User: The target is a DUF4326 domain-containing protein, possibly just one domain of it.

Target sequence: MRLPIRIQRRRARGWRMPAHTKYVGRGSLYGNPYRVARSARELEEGGELVVASADEAVARYREWIEQTREGRFVASCAARNLWGLDLACWCKLDQPCHADVLLEIANPRGEDEFKNRYYRMWDRE

Starting minibinder sequence: QVDSASEAAFRRRLFRALARELGISERELRRIYREARRRGGGSEEAADSALLQFYEFARERRRRQ

Folding the sequences together gives this model.
Amino acid sequence: MRLPIRIQRRRARGWRMPAHTKYVGRGSLYGNPYRVARSARELEEGGELVVASADEAVARYREWIEQTREGRFVASCAARNLWGLDLACWCKLDQPCHADVLLEIANPRGEDEFKNRYYRMWDRE
Amino acid sequence: QVDSASEAAFRRRLFRALARELGISERELRRIYREARRRGGGSEEAADSALLQFYEFARERRRRQ
Repeated sequence: MRLPIRIQRRRARGWRMPAHTKYVGRGSLYGNPYRVARSARELEEGGELVVASADEAVARYREWIEQTREGRFVASCAARNLWGLDLACWCKLDQPCHADVLLEIANPRGEDEFKNRYYRMWDRE
Repeated sequence: QVDSASEAAFRRRLFRALARELGISERELRRIYREARRRGGGSEEAADSALLQFYEFARERRRRQ
């Protein structure tokens, strides 16, 4: 089984969500509520969920995942349910995206990989 | 109070998204959460754990169809 990747969801004619892929964009349980401002005015007036850049949006998501009860719940869902799945959102593949955070949580490498696999085996019986 | 309002907004979005993924109404999900919290002596951690298990159970049933 190859390592899971990000998939860019597209509006193009004929595009279909691939097998073994989970949508993690806005509206889903895993969606990033932080979004990049479209203008300086929106950044000034949009409140704390509107940020200046895609890098900031991802940094805010990572902080939320690590530091809040709700974020840790989403992280637990990801760790237990997203292992081995490609993750789709609308973000271009060359741009920062919260899906990268979810891939890290769901598919840890090294020592964390062992612990995560053991945990899943425990849940199955 | 911007930080407190943001946490409440996250919680509302979480419940809405979770209900959608489970195929039930937000009202039903909140009822399940309240019952889990009551069984856990008011503990939000216990209620969160119950929701996680419920989510996994619902996903497993869907996969087998």

What is the site like?

Expert: The binder's first and third helices meet a hydrophobic patch that includes the target's Leu29, Pro33, Leu49, Trp64 and Phe73. Around it lie the target's charged Lys22, Glu48, Arg69, Glu70 and Arg80. All structures and effects on binding here are computed predictions, not measurements.

User: The first step is Glu44→Pro/Leu51→Thr/Glu56→Ile. The binder's glutamates pair with target Arg69 and Arg80, respectively, and Leu51 rests on target Phe73. What happens?

Expert: The variant comes out far behind the start in the prediction and has no reliable pose. Losing salt bridges, shrinking a hydrophobic contact and putting proline in a helix could all contribute.

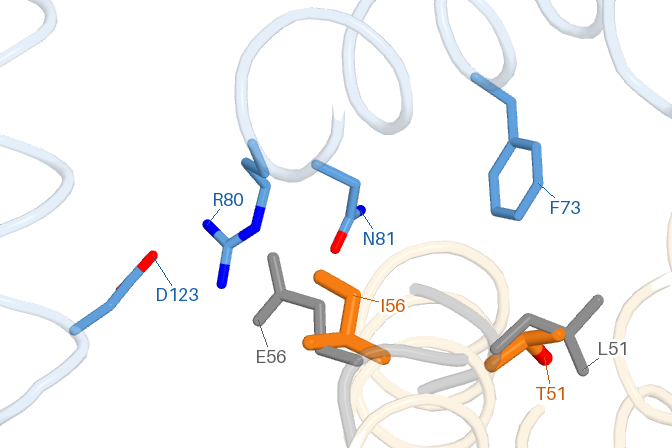
Glu56→Ile/Leu51→Thr laid onto the starting pose near target Phe73 and Arg80, with old side chains gray, new ones orange and target residues blue. Each close-up shows one of several predicted models, with close polar atoms joined by dashes; the text follows the consensus of the predictions, so the two can differ.

User: What about Ala17→Val/Tyr33→Leu/Tyr55→Met? Ala17 touches target Leu29, Tyr33 hydrogen-bonds to Arg69, and Tyr55 lies against Leu29, Cys77 and Asn81.

Expert: Predicted affinity is much lower, and the binder's placement is uncertain. Valine may crowd the target's Leu29, while the other edits give up a hydrogen bond and a broad aromatic surface.

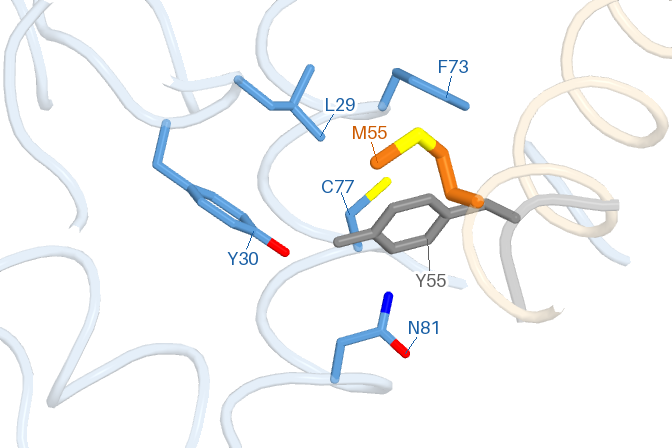
Tyr55→Met beside target Leu29, Cys77 and Asn81.

User: Next is Val2→Ile/Arg13→Ser/Glu44→Ile. Val2 has no stable partner, Arg13 grazes target Pro33 and Leu49, and Glu44 pairs with Arg69.

Expert: It is inferior by the score, with no dependable pose. Isoleucine cannot form Glu44's salt bridge, which is one possible cause.

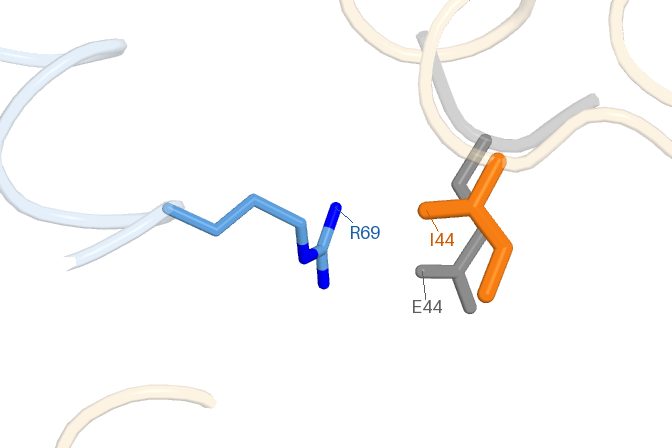
Glu44→Ile beside target Arg69.

User: And Phe10→Val/Ala17→Val/Leu51→Val? Phe10 nestles among target Pro33, Tyr34, Leu49 and Trp64, while Ala17 meets Leu29 and Leu51 meets Phe73.

Expert: This variant is predicted to bind more weakly, and its position is unresolved. Valine is short and a poor helix former, so it may loosen both the packing and the helices.

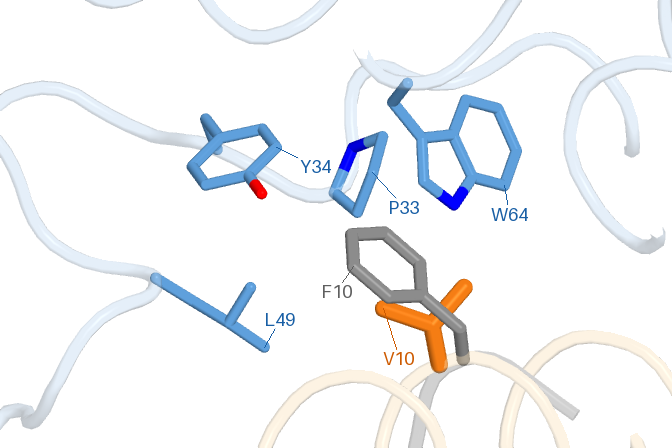
Phe10→Val among target Pro33, Tyr34, Leu49 and Trp64.

User: How does Ser6→Leu/Phe10→Leu/Arg11→Phe fare? Ser6 hydrogen-bonds to target Glu48, Phe10 fills that same pocket, and Arg11 pairs with Glu70 near the like-charged Arg69.

Expert: It is predicted to be tolerated, about level with the start, and is not kept. Leu6 reaches target Leu49, and Leu10 retains the pocket contacts except Tyr34. Phe11 leans on Arg69 and Glu70, with a backbone hydrogen bond to the latter. New packing may offset the lost interactions.

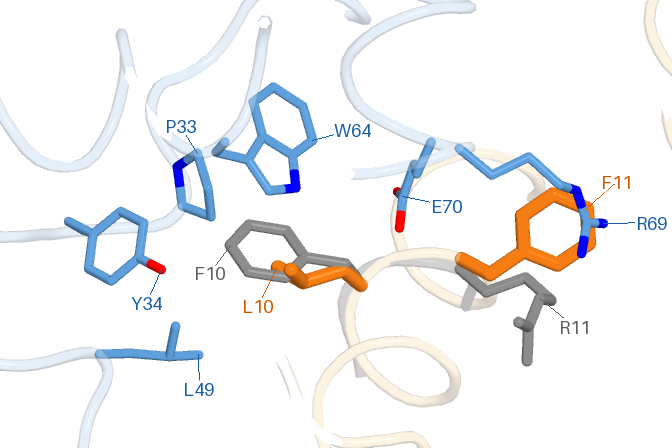
Phe10→Leu/Arg11→Phe near target Pro33, Trp64, Arg69 and Glu70.

User: Then comes Glu44→Asp/Tyr55→Trp. Glu44 pairs with target Arg69, and Tyr55 covers Leu29, Cys77 and Asn81.

Expert: The pair comes out behind in the prediction, without a trustworthy pose. Both edits preserve the general chemistry, so shape may matter: aspartate is shorter and tryptophan bulkier.

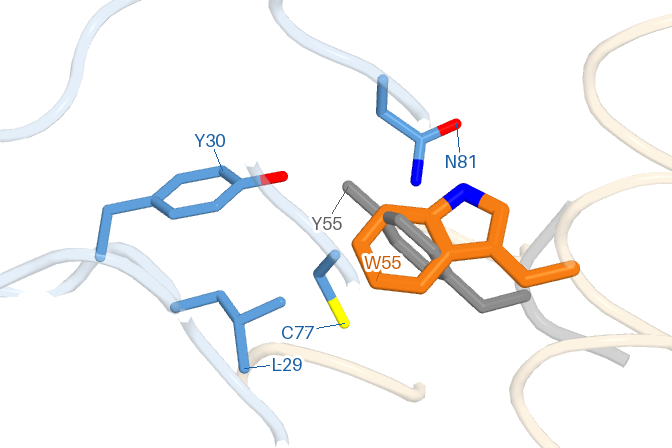
Tyr55→Trp beside target Leu29, Cys77 and Asn81.

User: What of Ser6→Asp/Leu51→Tyr, replacing the hydrogen bond to target Glu48 and the leucine on Phe73?

Expert: These edits are predicted to be severely damaging, and no clear binding mode emerges. Aspartate may repel the target's Glu48, and tyrosine may be too large for leucine's space.

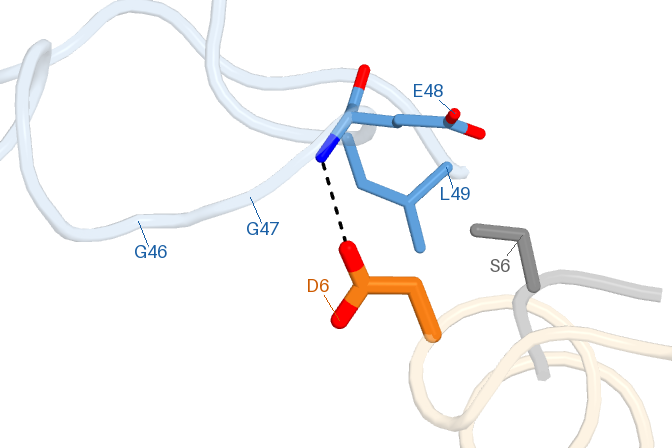
Ser6→Asp near target Glu48 and Leu49.

User: Now Glu21→Ile/Tyr33→Pro. Glu21 forms a salt bridge with target Lys22, and Tyr33 hydrogen-bonds to Arg69.

Expert: Predicted affinity falls far lower, and the model cannot place the binder with confidence. Neither replacement can make those polar bonds, and proline could disrupt the binder's second helix.

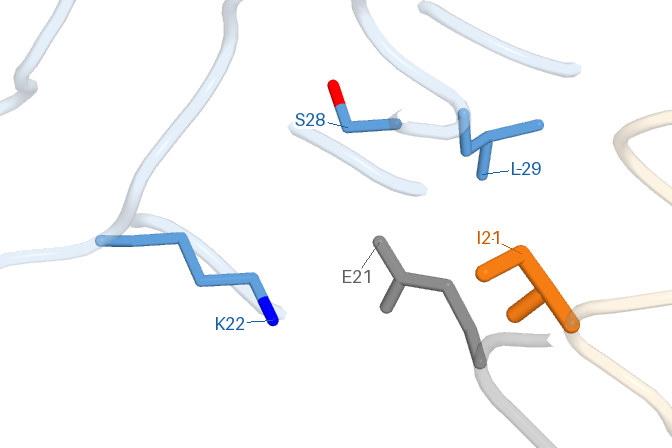
Glu21→Ile near target Lys22, Ser28 and Leu29.

User: How about Leu18→Trp/Tyr33→Lys/Glu56→Asp? Leu18 contacts target Leu29 and Phe73, Tyr33 bonds to Arg69, and Glu56 pairs with Arg80.

Expert: The variant is inferior by the score, and its pose is doubtful. Tryptophan may overfill the space, or lysine may repel the target's Arg69. The effect of Asp56, which keeps its charge, cannot be separated out.

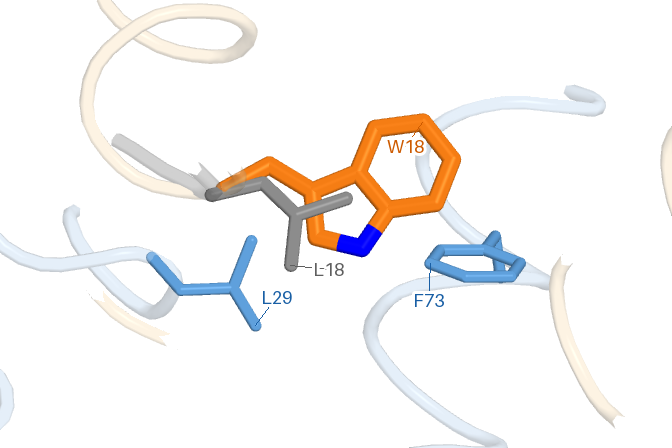
Leu18→Trp beside target Leu29 and Phe73.

User: What does Glu60→Thr/Arg63→Gln do? Glu60 has no lasting target contact, and Arg63 only brushes target Asn81.

Expert: Predicted affinity is essentially unchanged, so the start remains the running best. Neither new residue holds a contact, suggesting these positions contribute little.

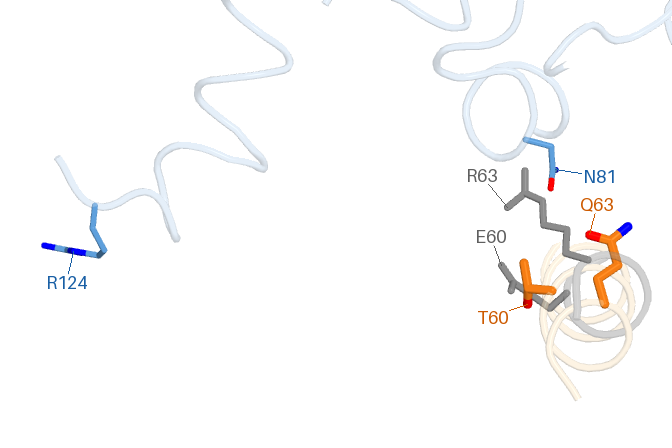
Arg63→Gln/Glu60→Thr with target Asn81 and Arg124.

User: Next is Ala17→Gly/Asp48→Phe. Ala17 sits on target Leu29, and Asp48 forms a salt bridge with Arg69.

Expert: This comes out far ahead in the prediction and becomes the running best. Phe48 lies across target Arg69, Glu70 and Phe73, while Gly17 skims the loop from Gly27 to Leu29. The binder's Glu45 takes over from Glu44 in pairing with Arg69, and Phe10 gains target Thr68. The ring probably extends the hydrophobic interface, and glycine may ease the fit, but neither edit is tested alone.

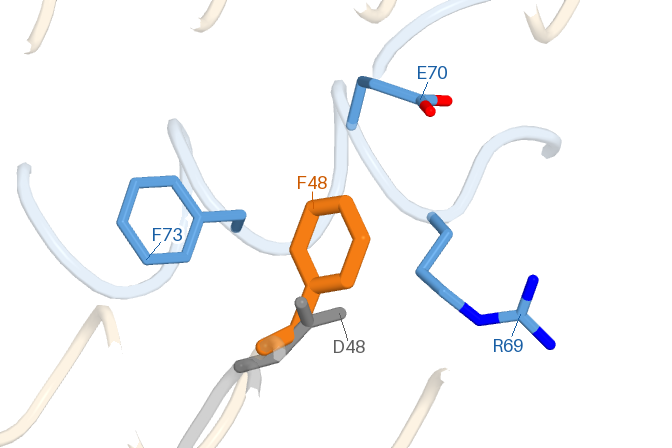
Asp48→Phe beside target Arg69, Glu70 and Phe73.

User: On that design, what about Glu44→Arg/Glu56→Asn/Arg63→Ala? Glu44 rests on target Arg69, Glu56 pairs with Arg80, and Arg63 has no steady partner.

Expert: It is predicted to bind much more weakly than the running best. Arg44 puts a positive charge against target Arg69, and Asn56 touches Arg80 without a salt bridge, although the binder's Glu60 supplies one. Ala63 stays out of contact, and Phe10 loses target Thr68 and Glu70. Poorer charge matching is a likely contributor.

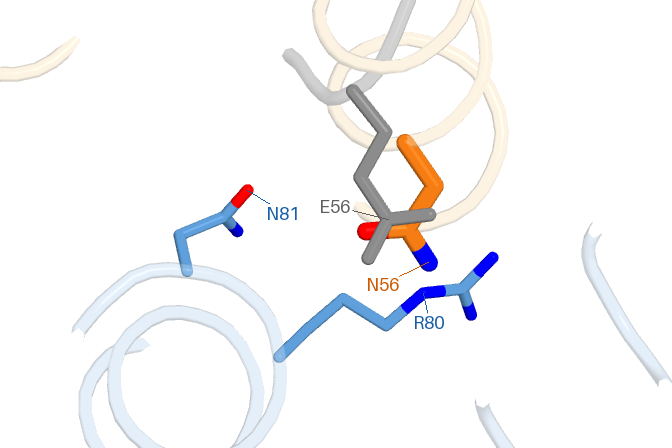
Glu56→Asn near target Arg80 and Asn81.

User: And Leu14→Arg/Leu52→Thr? Leu14 lies on target Glu70 and Phe73, and Leu52 spans Phe73, Ser76, Cys77 and Arg80.

Expert: The pair is far inferior by the score. The pose shifts, with Arg14 bonding to target Glu70 and the backbone of Leu29 and Gly31. Thr52 still touches Phe73 and hydrogen-bonds to Asp123, but the binder's Phe10 loses target Leu49, Trp64 and Thr68. The new polar bonds apparently cannot make up for the disturbed hydrophobic packing.

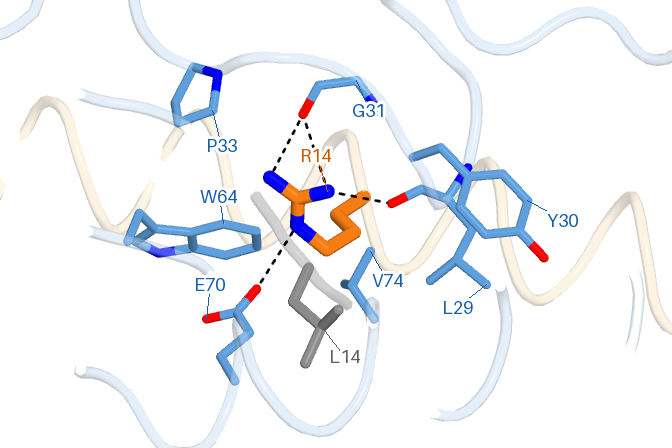
Leu14→Arg among target Leu29, Gly31, Trp64 and Glu70.

User: What happens with Ser6→Leu/Ser49→Arg? Ser6 now only grazes target Glu48, and Ser49 has no regular contact.

Expert: The edits are predicted to be advantageous, and both are carried forward. Leu6 settles against target Glu48 and Leu49, while Arg49 lightly touches Trp122. Longer side chains plausibly add contact at the rim. Leu6 also appears in the earlier neutral step, so its own share is uncertain.

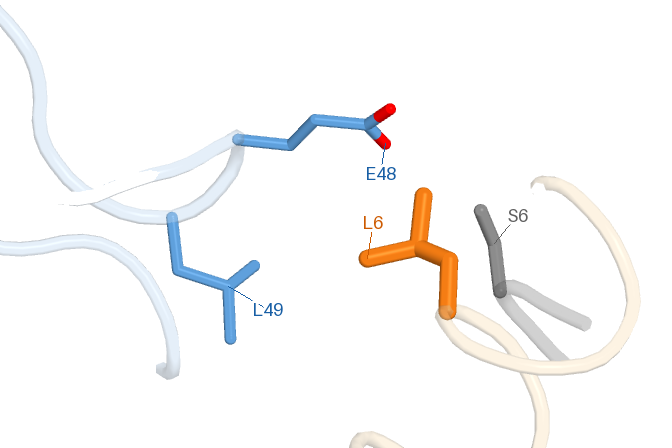
Ser6→Leu beside target Glu48 and Leu49.

User: Then Ala9→Arg/Glu56→Asp/Arg59→Met? Ala9 just reaches target Leu49, Glu56 leans on Arg80, and Arg59 touches and hydrogen-bonds to Asn81.

Expert: Predicted affinity is higher, making this the running best. Arg9 lies along target Leu49, Asp56 pairs with Arg80 and hydrogen-bonds to Asn81, and Met59 rests on Asn81. The binder's Arg13 also gains a hydrogen bond to the target's Asn32 backbone. Aspartate's shorter reach may suit this spot, though it also appears in an earlier losing variant, so the gain belongs to the combination.

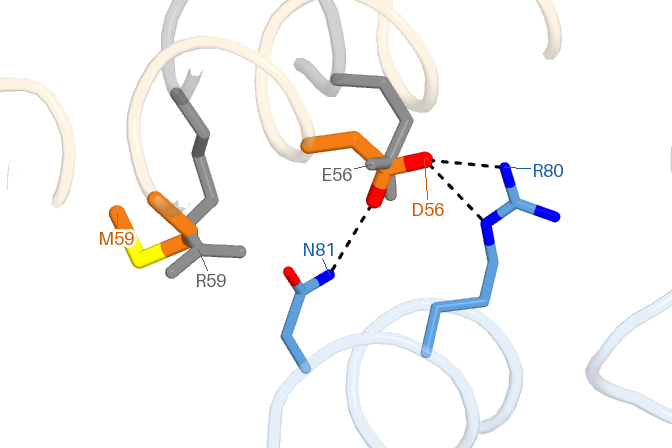
Glu56→Asp/Arg59→Met beside target Arg80 and Asn81.

User: What about Arg11→Phe/Glu44→Pro/Phe48→Asp? Arg11 pairs with target Glu70, Glu44 again pairs with Arg69, and Phe48 contacts Arg69, Phe73 and Trp122.

Expert: It comes out far behind the running best in the prediction. Phe11 touches target Glu70 without a salt bridge, and Pro44 hardly reaches Arg69. Asp48 pairs with Arg69 again, but the ring's contacts are gone, and the binder's Leu52 loses target Phe73. This fits a role for aromatic packing at position 48, though proline and the lost salt bridges may also hurt.

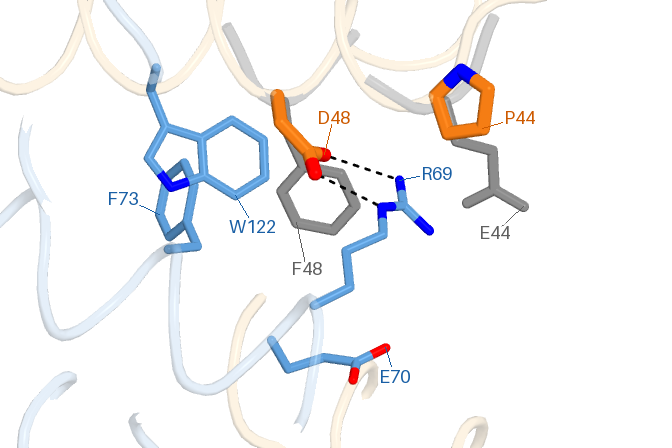
Phe48→Asp/Glu44→Pro near target Arg69, Phe73 and Trp122.

User: Which design is best overall?

Expert: The one carrying Ser6→Leu/Ala9→Arg/Ala17→Gly/Asp48→Phe/Ser49→Arg/Glu56→Asp/Arg59→Met. It is predicted to bind much more tightly than the start, with a confidently modelled interface.

Final sequence: QVDSALEARFRRRLFRGLARELGISERELRRIYREARRRGGGSEEAAFRALLQFYDFAMERRRRQ

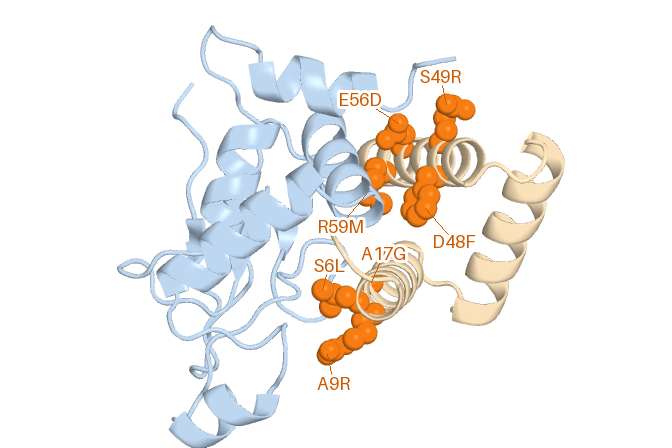
The whole final complex, with the target pale blue, the binder pale orange and side chains that differ from the start as orange spheres.

User: So what does this target want from a binder?

Expert: The predictions favor a hydrophobic center, though every step combines edits, so individual preferences are inferences. The binder's Leu14, Leu18, Phe48, Leu51 and Leu52 surround target Phe73. Phe10 fills the pocket by target Pro33 and Trp64, and Tyr55 covers Leu29 and Cys77. A very small residue seems to suit binder position 17.

At the rim, they favor acidic binder residues at 21, 44 and 56, facing target Lys22, Arg69 and Arg80. Longer side chains at 6 and 9 reach target Leu49, Arg49 meets Trp122, and Met59 meets Asn81. Binder positions 60 and 63 look permissive.

They argue against helix prolines, new like charges facing target Glu48 or Arg69, and making the central leucines polar, much smaller or much bulkier.